User: The target is NADH dehydrogenase [ubiquinone] 1 alpha subcomplex subunit 2.

Target sequence: MAAAVVRGIGSRLSGNLREVRLHLCQRSAASQGVREFVEQHYVTLKKANLEFPILIRECAEVQPKLWARYDFGREQSIPLDNLNSEQVAKALETLINRNPLK

Starting minibinder: GLIEEAERAEREVAEEAKGYKKVRLYYPLGDEEERYVLFGPLPNLEALEYALKDVEYELEEARRELGPSDRWRVYAVDENGRRVSKIREAPIQ

Structure prediction before any mutation:
Amino acid sequence: MAAAVVRGIGSRLSGNLREVRLHLCQRSAASQGVREFVEQHYVTLKKANLEFPILIRECAEVQPKLWARYDFGREQSIPLDNLNSEQVAKALETLINRNPLK
Amino acid sequence: GLIEEAERAEREVAEEAKGYKKVRLYYPLGDEEERYVLFGPLPNLEALEYALKDVEYELEEARRELGPSDRWRVYAVDENGRRVSKIREAPIQ
Repeated sequence: MAAAVVRGIGSRLSGNLREVRLHLCQRSAASQGVREFVEQHYVTLKKANLEFPILIRECAEVQPKLWARYDFGREQSIPLDNLNSEQVAKALETLINRNPLK
Repeated sequence: GLIEEAERAEREVAEEAKGYKKVRLYYPLGDEEERYVLFGPLPNLEALEYALKDVEYELEEARRELGPSDRWRVYAVDENGRRVSKIREAPIQ
């Protein structure tokens, strides 16, 4: 369940990542899972990571996508098209656990 | 002082932001042109209160990318994009 994944993430966003961006569309079916993820879990994540930037950028007709920024300007992304809320949470955990090197 | 004024403004924003779904960052460019970045949608007032730190981060990023502005403003907007409250004015650069 998404809640269990988010609970496992806890305060770990700032350890490996420097910024997370969620791109989503307010209306598209492809963004439904990311909209649900934000609705259900943004506050929990932000409470545990208050000083960590979690950016939620809404654009009409945008492909939903999760971006992570690491040290030295490195960035990685995972497409979120048609993922459910748990799959979105797992995508975030995947980016947290990557080791982009110093 | 300025600290008490900031705290009062935040309380007023929280009460006025009930039910808002988006936050819009405004910066004036000339007399008539406005530009904005949409942050959200956010599901409720609690999410907006936490989002204010991320909105401040967005404002600083916009300033770096788009150049200096002497008046950045942050508004809560309804689902139609209409301003419903002023959340913050950014300091002059």

Model: All structures and binding outcomes here are computed predictions, not measurements.

User: After changing the binder's G to E at position 40, A to D at 47 and Y to R at 50, does binding go down?

Model: Yes, predicted binding drops sharply, with no reliable pose. In the starting design, our reference, G40 makes a backbone hydrogen bond with target I56, A47 grazes target Y42 and V43, and Y50 rests against target V43, K46, K47 and L50. New charges may suit this partly hydrophobic surface poorly.

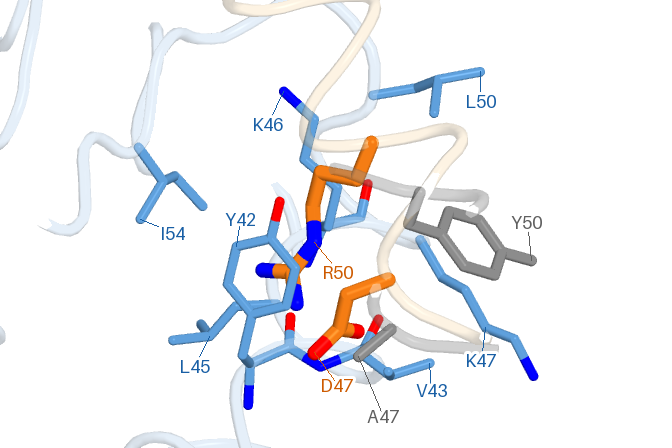
Y to R at 50 and A to D at 47 near target Y42, V43 and L50, with old side chains gray, new ones orange and target residues blue. Here and below, any dashes link polar atoms that lie close in one sampled model; the text counts only contacts that most of the models share.

User: If we make F to W at position 39 and L to F at 42, do we lose affinity?

Model: Yes, predicted affinity falls. Binder F39 lies against target L55 and I56; W39 keeps I56 and hydrogen-bonds to target E58 but leaves L55. Binder position 42 loses its faint touch on I56, and binder D54 loses target P53. Larger rings may fit this loop less well.

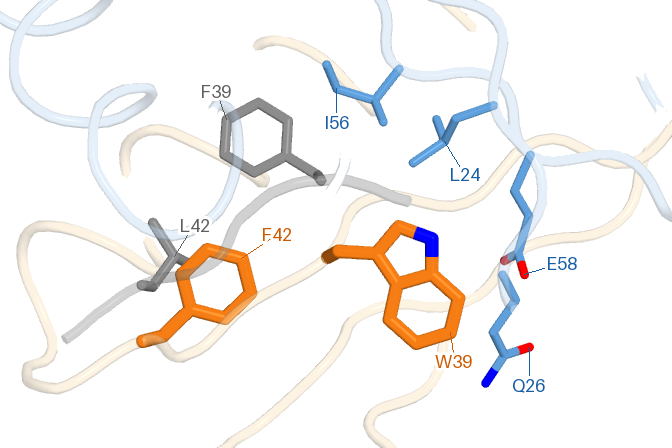
F to W at 39 and L to F at 42, with target I56 and E58.

User: Do P to G at position 41 and Y to W at 50 make a weaker binder?

Model: Yes, a much weaker one is predicted, without a dependable pose. Binder P41 normally meets target E58. Glycine could loosen the loop, or tryptophan could crowd the site of binder Y50; this round cannot separate them.

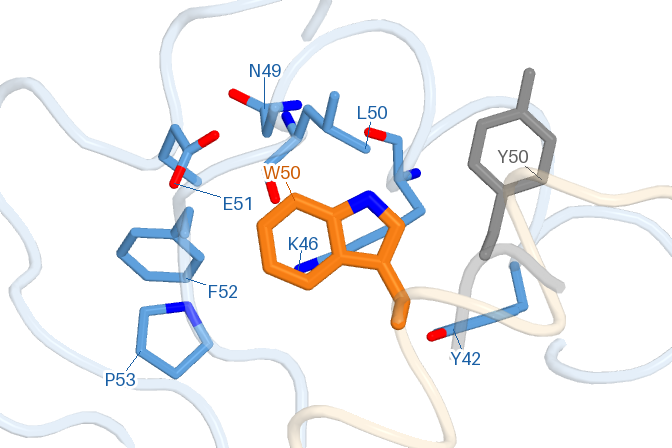
Y to W at 50, near target K46 and L50.

User: After P to K at position 41 and E to W at 58, does binding drop?

Model: Yes, predicted binding drops, and the placement is uncertain. In the reference, P41 touches target E58, while the binder's own E58 contacts target L55 and forms a salt bridge with target R57. Tryptophan cannot supply that charge, which may contribute.

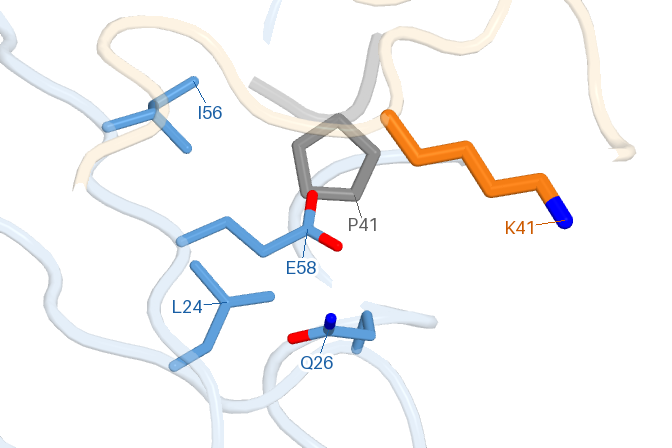
P to K at 41, near target Q26 and E58.

User: With F to P at position 39 and L to P at 42, do we lose affinity?

Model: Yes, computed affinity falls steeply. Binder F39 contacts target L55 and I56, and binder L42 skims I56. Two more prolines may distort the loop, though no trustworthy pose shows how.

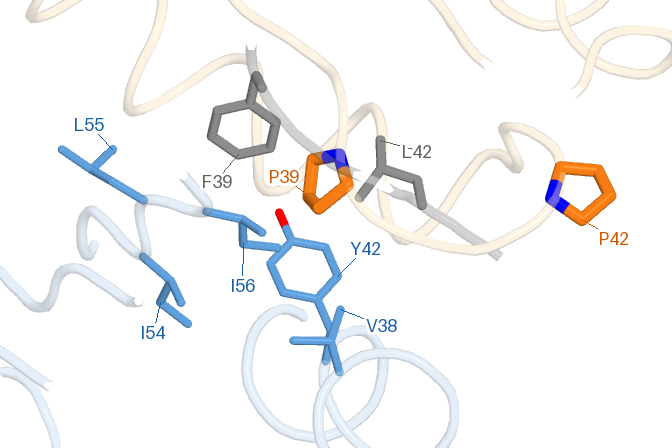
F to P at 39 and L to P at 42, with target L55 and I56.

User: Is the binder weaker with L to F at position 42, A to L at 47 and D to M at 54?

Model: Yes, far weaker in the prediction, with no settled pose. Binder L42 and A47 only brush the target, but D54 forms a salt bridge with target K46 and hydrogen-bonds to target Y42 and the I54 backbone. Methionine cannot reproduce this network, making it a plausible culprit.

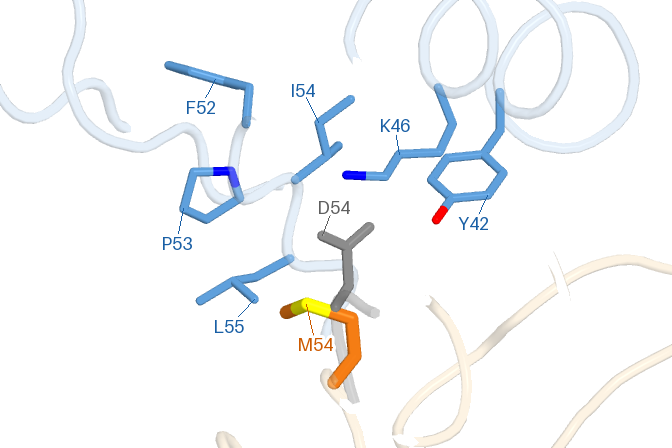
D to M at 54, among target Y42, K46 and I54.

User: After Y to L at position 27, F to P at 39 and L to V at 42, does binding go down?

Model: Yes, modelled binding goes down, and no clear pose emerges. Binder Y27 has no stable target contact, while F39 and L42 adjoin target I56. Every replacement of L42 accompanies a loss, so it may shape the loop, but it never changes alone.

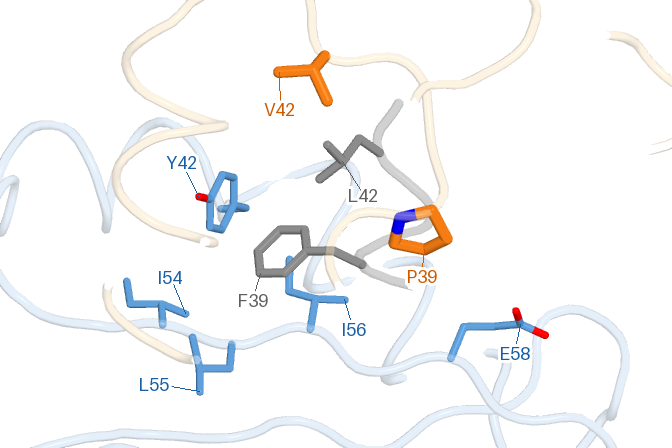
F to P at 39 and L to V at 42, near target L55 and I56.

User: If we make K to H at position 22 and D to L at 54, do we lose affinity?

Model: Yes, expected affinity falls greatly, and the pose is unresolved. The reference pairs K22 with target E58 and D54 with target K46. Leucine approximates aspartate's size without its charge or hydrogen bonding, again suggesting that position 54 needs polarity.

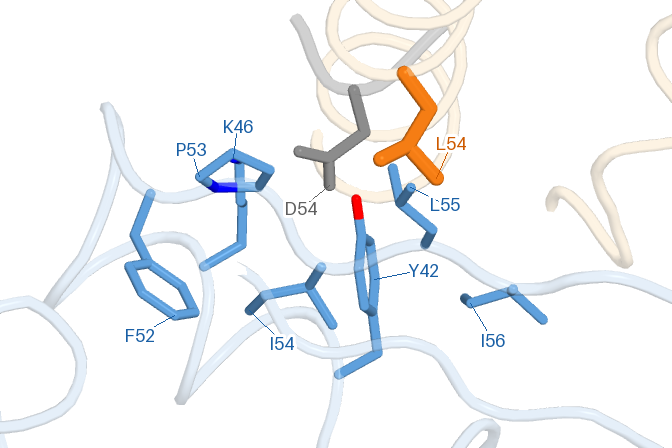
D to L at 54, beside target Y42, K46 and I54.

User: Do E to L at position 10 and F to P at 39 weaken the binder?

Model: No, it is predicted to be stronger, in fact, and becomes the reference. Binder position 39 trades target L55 and I56 for V38 and Y42, although binder P43 loses target E39. Position 10 has no lasting contact either way. Proline may suit its new hydrophobic neighbours, and its earlier failures may reflect the accompanying substitutions, but neither change is isolated.

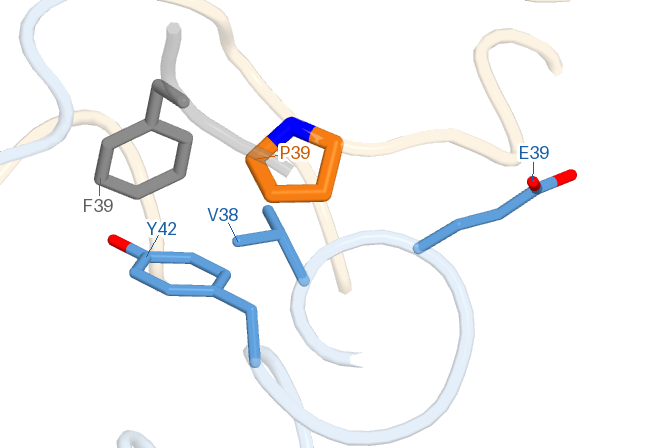
F to P at 39, with target V38, E39 and Y42.

User: After E to P at position 34, V to A at 37 and K to R at 53, does binding decline?

Model: Yes, predicted binding declines. Binder position 34 loses its salt bridge to target R57, and 37 exchanges packing against target I56 and E58 for a backbone bond to I56. Binder R53 retains lysine's contacts with target L50 and E51, but binder D54 loses its hydrogen bond to target Y42.

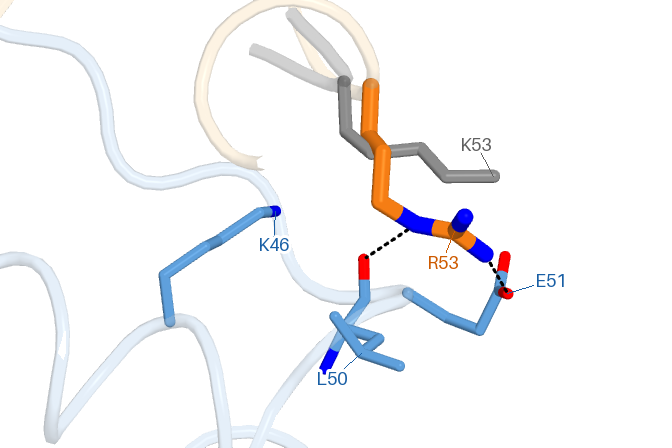
K to R at 53, near target L50 and E51.

User: With E to P at position 34 and N to E at 80, do we lose affinity?

Model: No, predicted affinity is roughly kept, and the reference stands. Binder P34 gives up the bridge to target R57, and E80 loses a marginal touch on target R27, so both contacts seem dispensable.

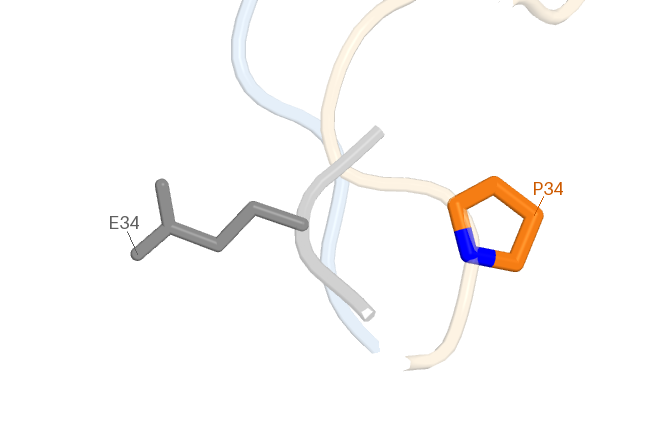
E to P at 34, with no target residue close enough to draw.

User: Do V to F at position 23, Y to F at 50 and K to E at 53 make a weaker binder?

Model: Yes, a far weaker one is expected, with no convincing pose. Binder V23 has no regular target contact, and F50 lacks tyrosine's hydroxyl. Binder E53 reverses the charge facing target E51, so repulsion is a reasonable guess.

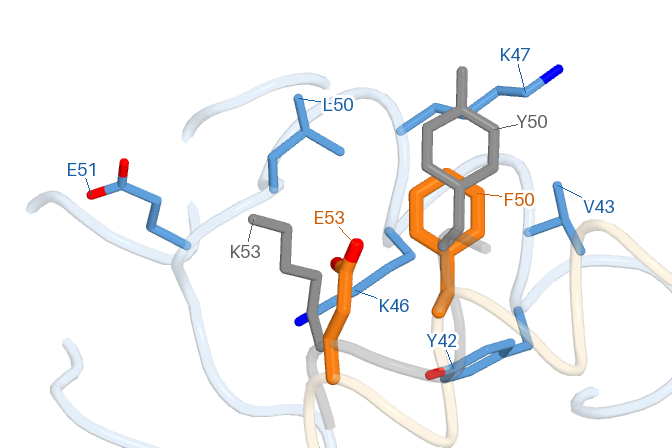
Y to F at 50 and K to E at 53, with target K47, L50 and E51.

User: After V to A at position 37 and N to E at 80, does binding go down?

Model: No, computed binding stays about level, and neither substitution is kept. Binder A37 only grazes target R57 and E58, and E80 makes no steady contact. Valine's packing against target I56 and E58 appears to add little here.

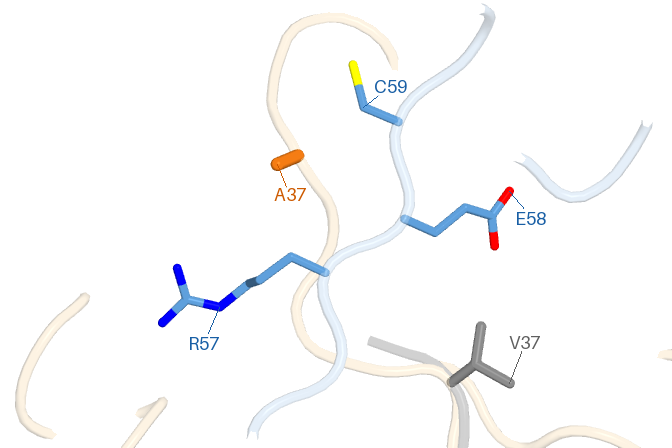
V to A at 37, beside target R57 and E58.

User: If we make V to H at position 37 and P to Y at 39, do we lose affinity?

Model: No, modelled affinity is about the same, leaving the reference unchanged. Binder H37 gains a backbone hydrogen bond with target E58, while Y39 leaves target V38 and Y42 to skim I56 and R57. Gain and loss may cancel.

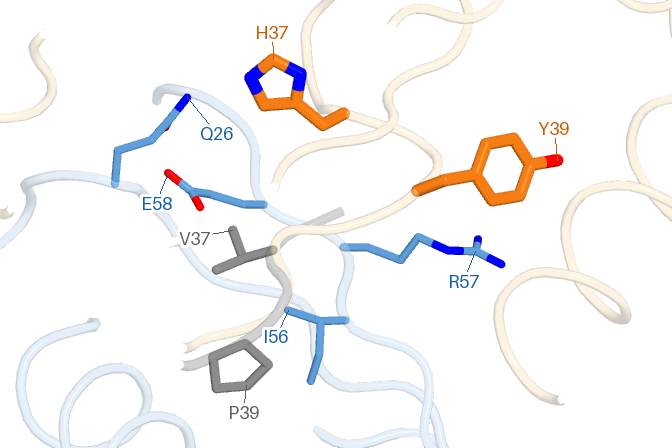
V to H at 37 and P to Y at 39, near target I56, R57 and E58.

User: Is the binder weaker with E to K at position 33, L to Y at 38 and N to S at 44?

Model: Not weaker; it is predicted to be much stronger and becomes the reference. Binder position 38, previously without stable contact, now bonds backbone to backbone with target E58. Binder K33 loses faint contacts with target E58 and C59, and S44 brushes target V43. Elsewhere, binder K22 gains a salt bridge to target E39, and V37 meets target R57. The loop may sit better, though no single substitution can be credited.

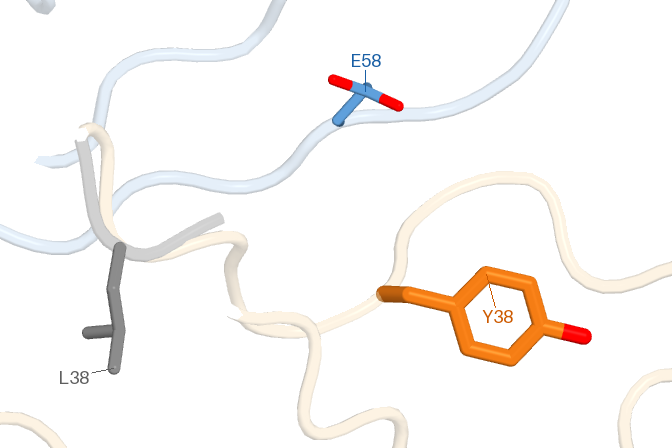
L to Y at 38, with target E58.

User: After K to R at position 53 and N to E at 80, does binding fall?

Model: Yes, predicted binding falls sharply. Binder R53 lies against target L50, losing lysine's bridge to E51, while position 80 stays out of contact. The pose shifts, breaking binder K22's bridge to target E39 and binder Y26's hydrogen bond to target E58. Keeping the charge is apparently not enough.

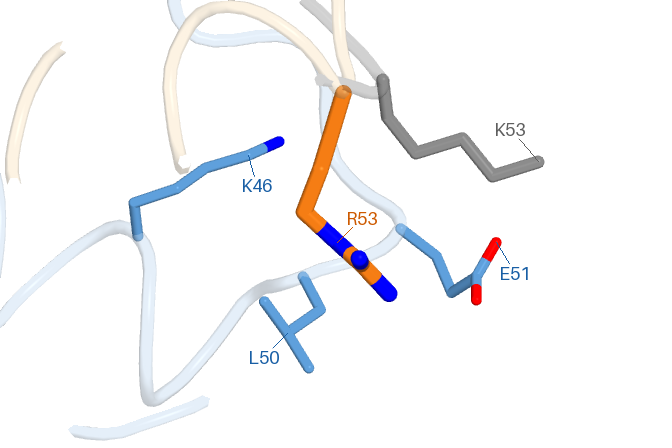
K to R at 53, with target K46, L50 and E51.

User: With V to A at position 37, K to R at 53 and N to E at 80, do we lose affinity?

Model: Yes, computed affinity falls heavily. Binder A37 swaps packing against target R57 for a backbone bond with E58, but binder G40 loses its own bond there. The pose shifts, binder R53 leaves target E51 for K46 and L50, and binder K22's bridge breaks again. E80 still makes no steady contact.

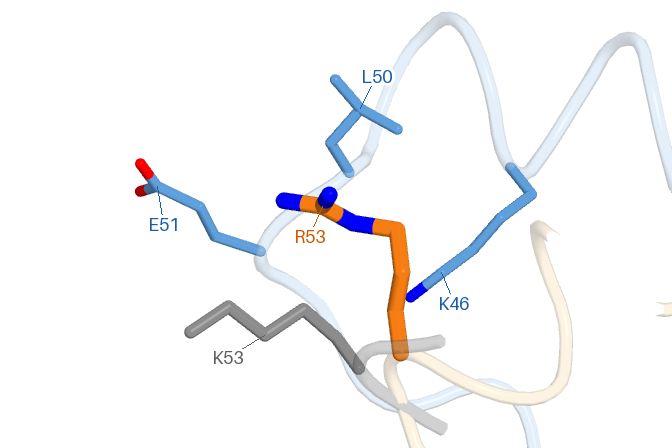
K to R at 53, beside target K46, L50 and E51.

User: Do V to A at position 37 and G to R at 67 make a weaker binder?

Model: Yes, a weaker one is predicted. Binder A37 again trades target R57 for a backbone bond with E58, and position 67 has no stable contact before or after. Valine may matter more in this reference, or arginine may disturb its own loop; the contacts do not settle it.

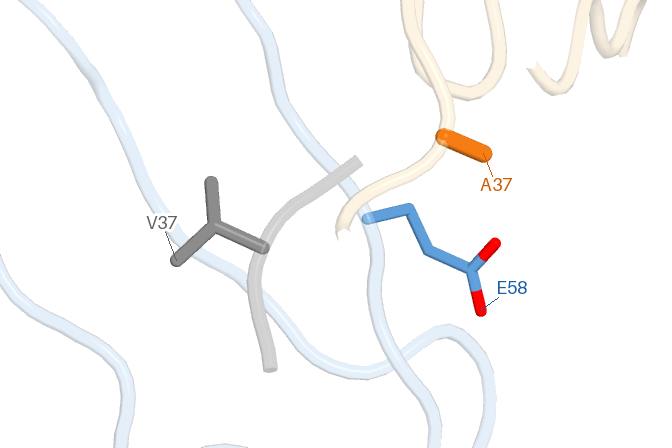
V to A at 37, near target E58.

User: Which design is best overall, and what does this target want?

Model: The round 15 design, predicted to bind far better than the start. It carries E to L at position 10, E to K at 33, L to Y at 38, F to P at 39 and N to S at 44.

Final sequence: GLIEEAERALREVAEEAKGYKKVRLYYPLGDEKERYVYPGPLPSLEALEYALKDVEYELEEARRELGPSDRWRVYAVDENGRRVSKIREAPIQ

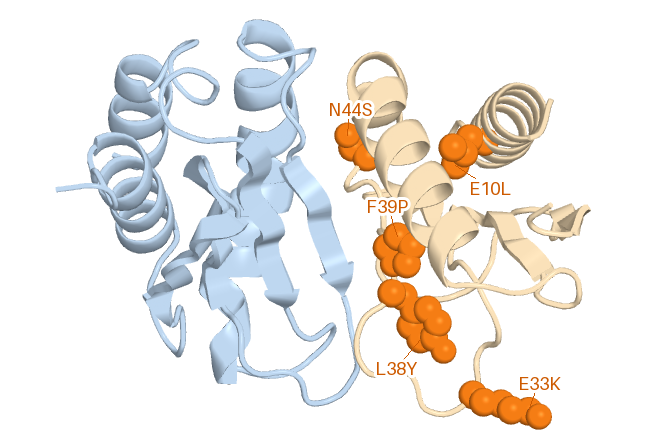
The final complex, with the target pale blue, the binder pale orange and side chains that differ from the start as orange spheres.

The predictions favor keeping the binder's second helix: aspartate at 54 for target Y42, K46 and the I54 backbone, tyrosine at 50 against target V43, K47 and L50, and lysine at 53 for target E51. Small alanines at 47 and 51 meet target Y42, glutamates at 46 and 58 pair with target K47 and R57, and Y57 hydrogen-bonds to target E19 and R69, although positions 46, 51 and 57 are never varied.

They also favor a binder loop whose backbone, at Y38 and G40, bonds to the target strand carrying I56 and E58, supported by binder K22 and Y26. They disfavor hydrophobic residues at binder position 54, glutamate or arginine at 53, and replacing G40, P41, L42 or Y50, though all of this evidence comes from combined substitutions.